Antibody substitutions against a CopG family regulator

A single proline sits in a loop of this binding site, among acidic side chains and strands bearing valine and alanine. The target is a CopG family transcriptional regulator from Gammaproteobacteria, and the binder is an antibody Fv. Every structure and binding outcome here is computed, not measured.

Target: MKRLKCLLSALLLASSMTTVAGEAAADKEMTVYRSPTCGCCGKWIAHVKHNHFAIKDIVSDDMQAVKQKFGVPSELSSCHTAIVDGYVIEGHVPAADIEKLLKTKPNVVGISAPGMPMGSPGMEMGGRQDDYTVVSFDKDGKAQVFSEHKAGQ

Starting design: VH: EVQLVQSGAEVKKPGDSLKISCKGSGYNFNKYWIGWVRQKPGKGLEWMGIIEPRYLIIRYSPSSLGQVSISVDKSISTAYLQWSSLKASDTAMYYCARAKVVKYKNEFTTYEDYWGQGTLVTVSS VL: QSVLTQPPSVSAAPGQKVTISCSGSNSYTGLSYVSWYQQLPETAPKLLIYENTKRPSGIPDRFSGSKSGTSATLGITGLQTGDEADYYCGTVDSDDQTGVFGTGTKVTVL

Co-folded model of the target and the binder:
């Protein structure tokens, strides 16, 4: 009778530990800067929230000053600028590319999906899709291919 | 010398697909942007969009966004303009142009320094 | 769509000067660099002026450009019959970084 009560107490402690394990990962915090008139930003924000980013949404009336502050090259600019884990995320970047960036931690300032490529997250325009590239950029503004997105892939 | 040679004139019906081309030569194709410009019969120039060939940086005019696709094949120094379903209102002359990008007060700007001969697209109902 | 306004037409005798204005709305306040294009009848456009005032190689100095505030001007001096064409200004819309052309000006040589 006494040995069975000790075994039940050990099982209850093990059960308590398994229920806590599911709370270990918190969503990464991402700050998004956007203009008051950015209509496409909301769909991209929803995409990254669905992929476990906690969003701090900041409306700015001077997005050029924001992009200059964070070192976004003008030719790589898009409608919004986000910051996560010290990296700049420019425009409609797929969450998978953001995850790749945060996992690999390259020595870059950030990544960009320049312009507003059709078929990028938040730019789903009736099934039309551009080929587009997500590019990385360094502190000197030099770009490299980070990932390629082909139409129909 | 810099040349942009466009594909020949097209006669199409509403609902047809179409892809027209612009081949660049005499320069490093990857160092310049390619723009597309429409001119409807008796009308002025209408900027449609632009593409940077290395990184596929694409910008569309509001009237072109979702209506056409701009692409490149770098291996043959060629840019494309494509419709999935033509309308009679797409009847126009279509020019490609090489574009140079310059920075101005933290903004980029472009200008079209060499132009193709044009592709006349006629869409009859 | 954003509009760069030009006069629909100007005319002068050979040897005279014409000027063509290009002006934007408030959305073009502090316009980017302005370019100018000549379109001869039945031909593709040709660049005349870039970065407000600069001429490409091969463009004679009788073509000149200037910009003040939200307005740009193309000047053509020593007007020739070969200058009879349509002329367009062009710039980039600072709000969405897309290109725009002016409404066009027909130059007639009298």
């Amino acid at each position: 009778m006494k040995r069975l009560k000790c075994l039940l107490s050990a099982l209850l402690l093990a059960s308590s530990m398994t229920t806590v394990a599911g709370e270990a990962a918190a969503d990464k915090e991402m700050t998004v800067y956007r203009s008051p008139t950015c209509g496409c930003c909301g769909k991209w924000i929803a995409h990254v929230k669905h992929n476990h980013f906690a969003i701090k949404d900041i409306v700015s009336d001077d997005m050029q000053a924001v992009k200059q502050k964070f070192g976004v090259p003008s030719e790589l600019s898009s409608c919004h600028t986000a910051i996560v884990d010290g990296y700049v995320i420019e425009g409609h970047v797929p969450a998978a590319d953001i995850e790749k960036l945060l996992k690999t931690k390259p020595n870059v300032v950030g990544i960009s999906a320049p312009g507003m490529p059709m078929g990028s997250p938040g730019m789903e325009m009736g099934g039309r899709q551009d080929d587009y590239t997500v590019v990385s950029f360094d502190k000197d503004g030099k770009a490299q291919v980070f990932s390629e997105h082909k139409a129909g892939q | 010398e810099v040349q942009l040679v466009q594909s020949g004139a097209e006669v199409k019906k509403p609902g047809d697909s179409l892809k027209i081309s612009c081949k660049g030569s005499g320069y490093n194709f990857n160092k310049y942007w390619i723009g597309w410009v429409r001119q409807k019969p008796g009308k002025g120039l209408e900027w449609m969009g632009i593409i940077e060939p290395r990184y596929l940086i694409i910008r569309y005019s509001p009237s072109s966004l979702g209506q056409v696709s701009i692409s490149v094949d770098k291996s043959i120094s060629t840019a494309y303009l494509q419709w999935s379903s033509l309308k009679a209102s797409d009847t126009a002359m279509y020019y490609c142009a090489r574009a140079k990008v310059v920075k101005y007060k933290n903004e980029f700007t472009t200008y079209e320094d060499y132009w193709g001969q044009g592709t006349l697209v006629t869409v009859s109902s | 769509q954003s509009v760069l306004t030009q006069p629909p037409s100007v005319s002068a005798a050979p040897g005279q000067k014409v000027t063509i204005s290009c002006s934007g709305s408030n959305s073009y306040t502090g316009l980017s660099y302005v370019s100018w294009y000549q379109q001869l009848p039945e031909t593709a456009p040709k660049l005349l002026i870039y970065e407000n005032t600069k001429r490409p190689s091969g463009i004679p100095d009788r073509f000149s450009g200037s910009k003040s505030g939200t307005s740009a001007t193309l000047g053509i001096t020593g007007l020739q019959t070969g200058d009879e064409a349509d002329y367009y200004c062009g710039t980039v819309d600072s709000d969405d970084q897309t290109g725009v052309f002016g409404t066009g000006t027909k130059v007639t040589v009298l």

Binder residues are labelled HC (heavy chain) or LC (light chain), and unlabelled residues belong to the target. Numbering runs sequentially along each chain.

Q: Is the LC Q97S variant predicted to bind more tightly than the starting design?

A: No, less tightly. LC Gln97, in CDR-L3, hydrogen bonds to Ser77 in a target loop. Serine is polar too, but apparently too short to keep that bond. New packing between HC Ser69 and Arg128 does not compensate.

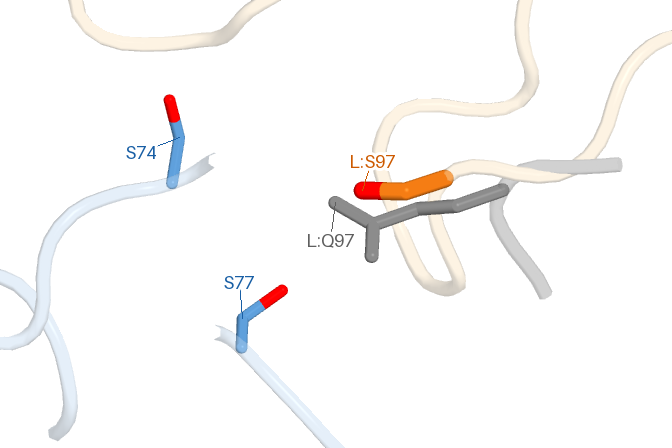
LC Q97S beside Ser74 and Ser77, with the old side chain gray, the new one orange and target residues blue. Dashes in these pictures mark polar contacts in a single prediction; the text follows the consensus of the predictions, so the two can differ.

Q: Is predicted binding worse or better with HC L56K + R59N?

A: Much worse. In CDR-H2, HC Leu56 rests against Asp131 and Tyr132; lysine forms a salt bridge with Asp131 but leaves Tyr132. HC Arg59 hydrogen bonds to the Ser77 backbone and lies against Gly115, whereas asparagine only grazes Gly115 and Met116. Either substitution could be responsible.

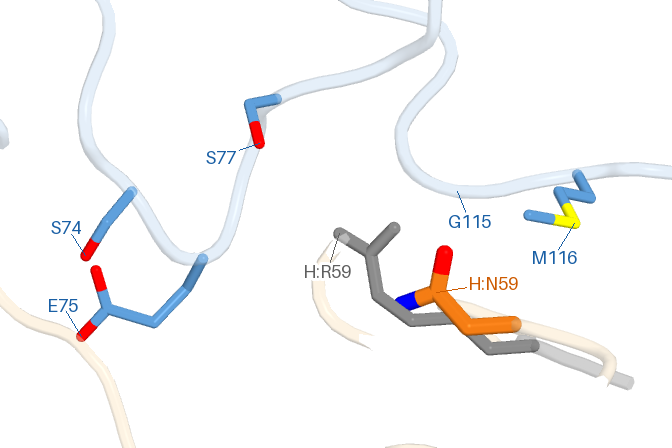
HC R59N with Ser77, Gly115 and Met116.

Q: What effect is HC I58R predicted to have on complex formation?

A: Complex formation is favoured. HC Ile58, in CDR-H2, simply leans on the loop residue Asp130. Arginine keeps that contact, adds a salt bridge to it and hydrogen bonds to the Asp131 backbone, so a long, positive side chain seems to suit this acidic loop. This variant becomes the working design.

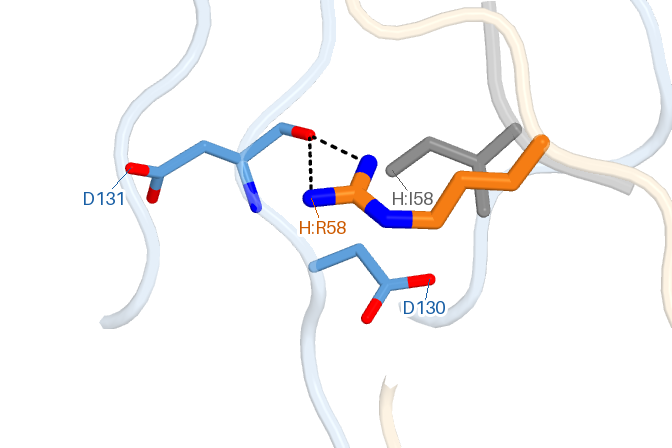
HC I58R with Asp130 and Asp131.

Q: Is predicted binding preserved in the HC R58L variant?

A: No, it is reduced. Leucine still touches Asp130, but the salt bridge and the bond to Asp131 disappear. Both leucine and isoleucine trail arginine, suggesting that packing alone wastes what this loop offers. HC Arg58 stays.

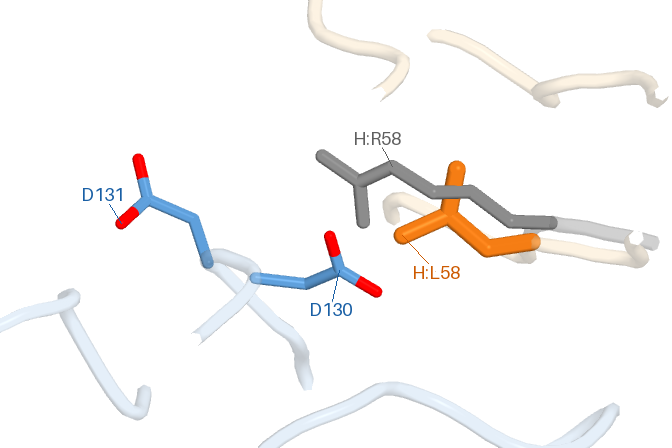
HC R58L with Asp130 and Asp131.

Q: Is the HC Y55R variant expected to bind more tightly than the working design?

A: No, far less tightly. HC Tyr55, in CDR-H2, lies across the strand residues Val135, Ala143 and Val145. It hydrogen bonds to the Ala143 backbone, and its own backbone bonds to Thr133. The arginine variant cannot be placed reliably; a flexible, charged side chain probably suits this nonpolar patch poorly.

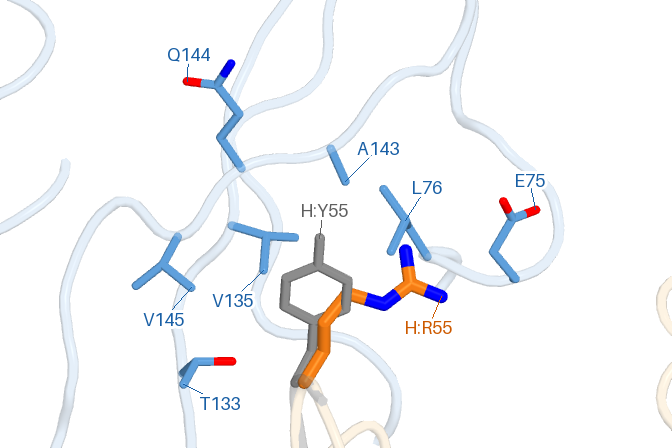
HC Y55R with Thr133, Val135, Ala143 and Val145.

Q: Is modelled binding worse or better with HC Y55F + I57R?

A: Far worse. Phenylalanine removes the hydroxyl of HC Tyr55, while arginine puts a charge where HC Ile57, also in CDR-H2, rests on Pro114. No dependable structure of the complex emerges, and the two effects cannot be separated here.

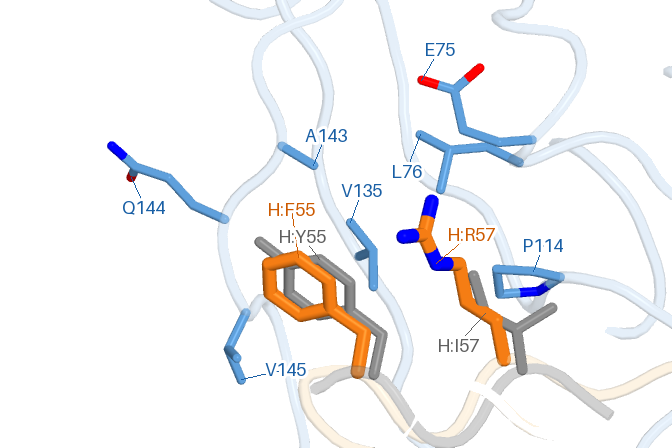
HC Y55F + I57R with Pro114, Val135, Ala143 and Val145.

Q: What is the predicted outcome of HC I57V for complex formation?

A: It is disfavoured. Valine still meets Pro114, and HC Asn106 gains packing against Gln68, so the contacts do not explain the loss. With one carbon fewer, valine may cover the proline ring less fully.

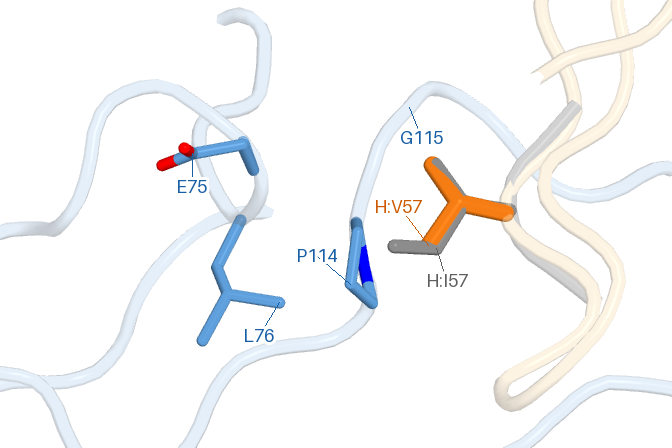
HC I57V with Leu76, Pro114 and Gly115.

Q: Is computed binding preserved in the HC I57T variant?

A: No, it is greatly reduced, and the binder's placement becomes uncertain. Threonine resembles valine in shape but replaces a methyl with a hydroxyl. The larger loss suggests that the contact with Pro114 depends on nonpolar character as well as size.

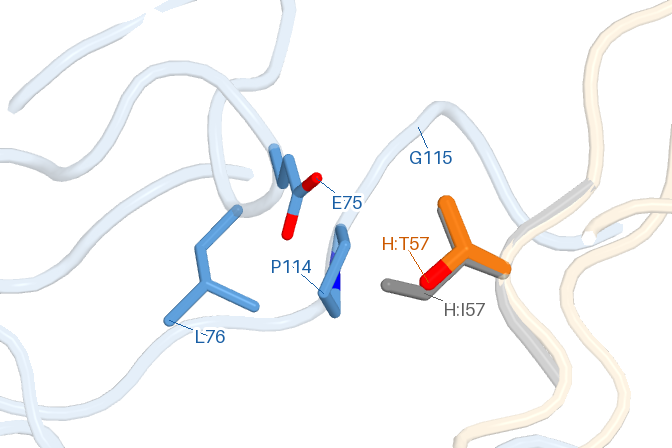
HC I57T laid onto the working design's pose, with Leu76, Pro114 and Gly115.

Q: Is the HC L56F variant predicted to bind more tightly than the working design?

A: No, less tightly. Leucine sits against Asp131, whereas phenylalanine only skims Asp131, Tyr132 and Thr133. The rigid ring, although larger, may be unable to settle against this surface.

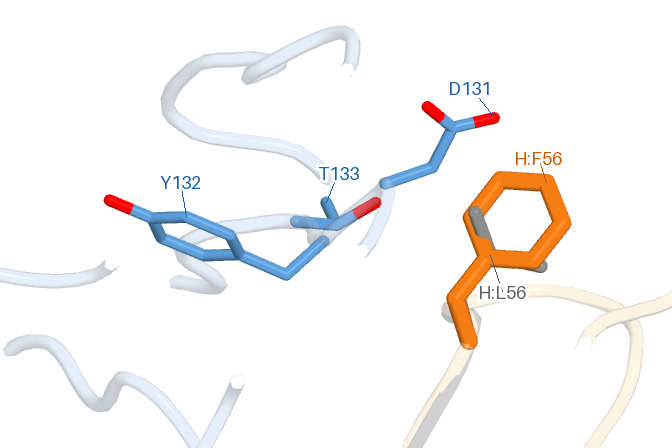
HC L56F with Asp131, Tyr132 and Thr133.

Q: Is expected binding worse or better with HC E107R?

A: Better. HC Glu107, in CDR-H3, hardly reaches the helical residues Gln64 and Ser74, while arginine packs against Gln64. Elsewhere, LC Gln97 gains a hydrogen bond to the Ser74 backbone, and the HC Gln67 backbone loses one to Arg128. No salt bridge appears, so the benefit may come from reach. HC Arg107 joins the working design.

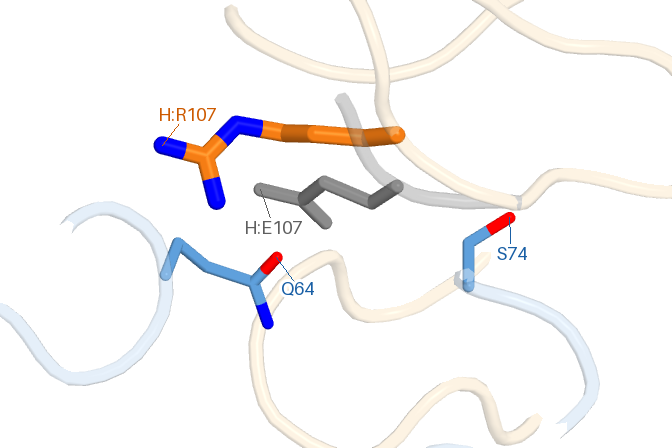
HC E107R with Gln64 and Ser74.

Q: What does HC R59N alone do to predicted complex formation?

A: It leaves it about the same. The arginine's hydrogen bonds to the Glu75 and Ser77 backbones are lost. Perhaps in compensation, HC Arg58 forms a backbone-to-backbone bond with Met116, and HC Tyr60 packs against that methionine. This points to HC L56K as the problem in the earlier pair, although the background has since changed. The working design keeps HC Arg59.

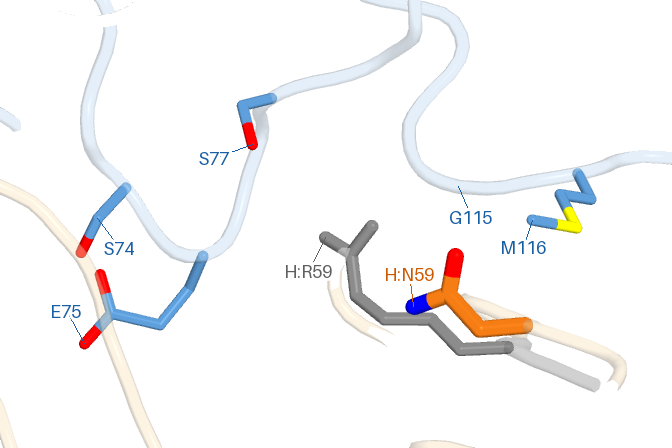
HC R59N with Glu75, Ser77, Gly115 and Met116.

Q: Is modelled binding preserved in the HC Y55K variant?

A: No, it falls sharply. Lysine only brushes Leu76, Thr133 and Ala143, giving up the tyrosine's packing and both hydrogen bonds. As with arginine, a charged chain seems a poor replacement for a flat ring.

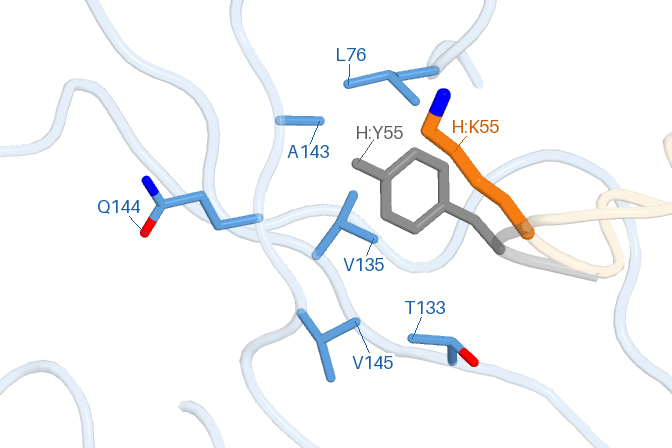
HC Y55K with Leu76, Thr133, Val135, Ala143 and Val145.

Q: Is the HC Y55F + LC D96T variant predicted to bind more tightly than the working design?

A: Yes, more tightly. HC Phe55 loses the hydrogen bond to Ala143 but keeps the backbone bond to Thr133, and its packing extends to Thr133 and Gln144. LC position 96, in CDR-L3, makes no lasting contact as either residue, though losing a negative charge could matter near an acidic site. Neither substitution can be credited alone, and both are carried forward. Since phenylalanine is tolerated here, HC I57R probably caused the earlier pair's loss.

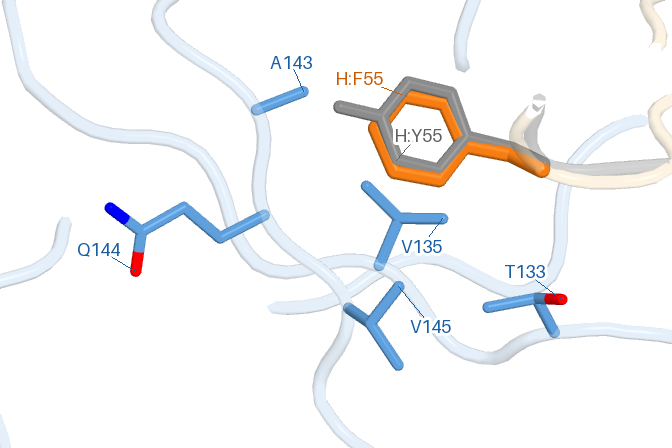
HC Y55F with Thr133, Val135, Ala143, Gln144 and Val145.

Q: Is predicted binding worse or better with HC L56M + N106P?

A: Worse. Methionine contacts Asp131 as leucine does. In CDR-H3, HC Asn106 only grazes Gln64, Gln68 and Ser74; proline packs against Gln64, but HC Val101 loses its contact with Glu75. Proline may reshape the loop, though either substitution could be at fault.

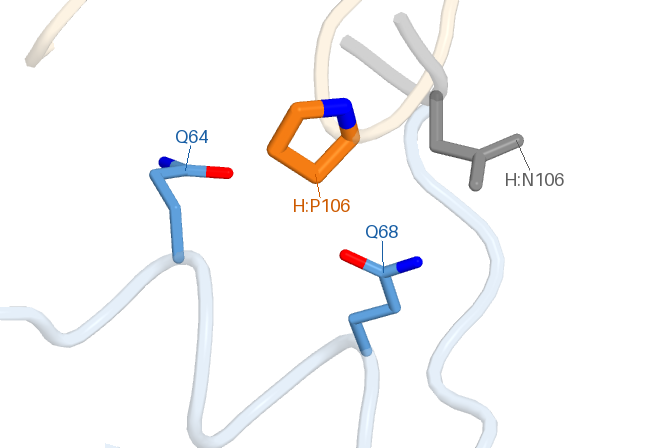
HC N106P with Gln64 and Gln68.

The best design overall carries HC Y55F + I58R + E107R and LC D96T. Its predicted binding is far better than the starting design's, and its interface is modelled with confidence.

Final design: VH: EVQLVQSGAEVKKPGDSLKISCKGSGYNFNKYWIGWVRQKPGKGLEWMGIIEPRFLIRRYSPSSLGQVSISVDKSISTAYLQWSSLKASDTAMYYCARAKVVKYKNRFTTYEDYWGQGTLVTVSS VL: QSVLTQPPSVSAAPGQKVTISCSGSNSYTGLSYVSWYQQLPETAPKLLIYENTKRPSGIPDRFSGSKSGTSATLGITGLQTGDEADYYCGTVDSDTQTGVFGTGTKVTVL

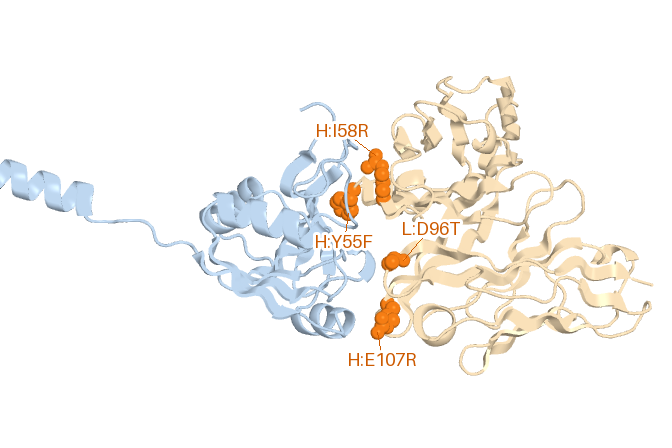
The whole final complex, with the target pale blue, the binder pale orange and side chains that differ from the start as orange spheres.

The predictions favour an interface built on CDR-H2: an aromatic ring at HC 55 over Val135, Ala143 and Val145, leucine at HC 56 against Asp131, isoleucine at HC 57 on Pro114, and arginine at HC 58 paired with Asp130. Long polar side chains support it, with HC Arg107 reaching Gln64 and LC Gln97 reaching Ser77, while HC 59 accepts arginine or asparagine. They argue against positive charge at HC 55, and less certainly at HC 56 and 57, as well as phenylalanine at HC 56, smaller or polar residues at HC 57, and a shortened side chain at LC 97.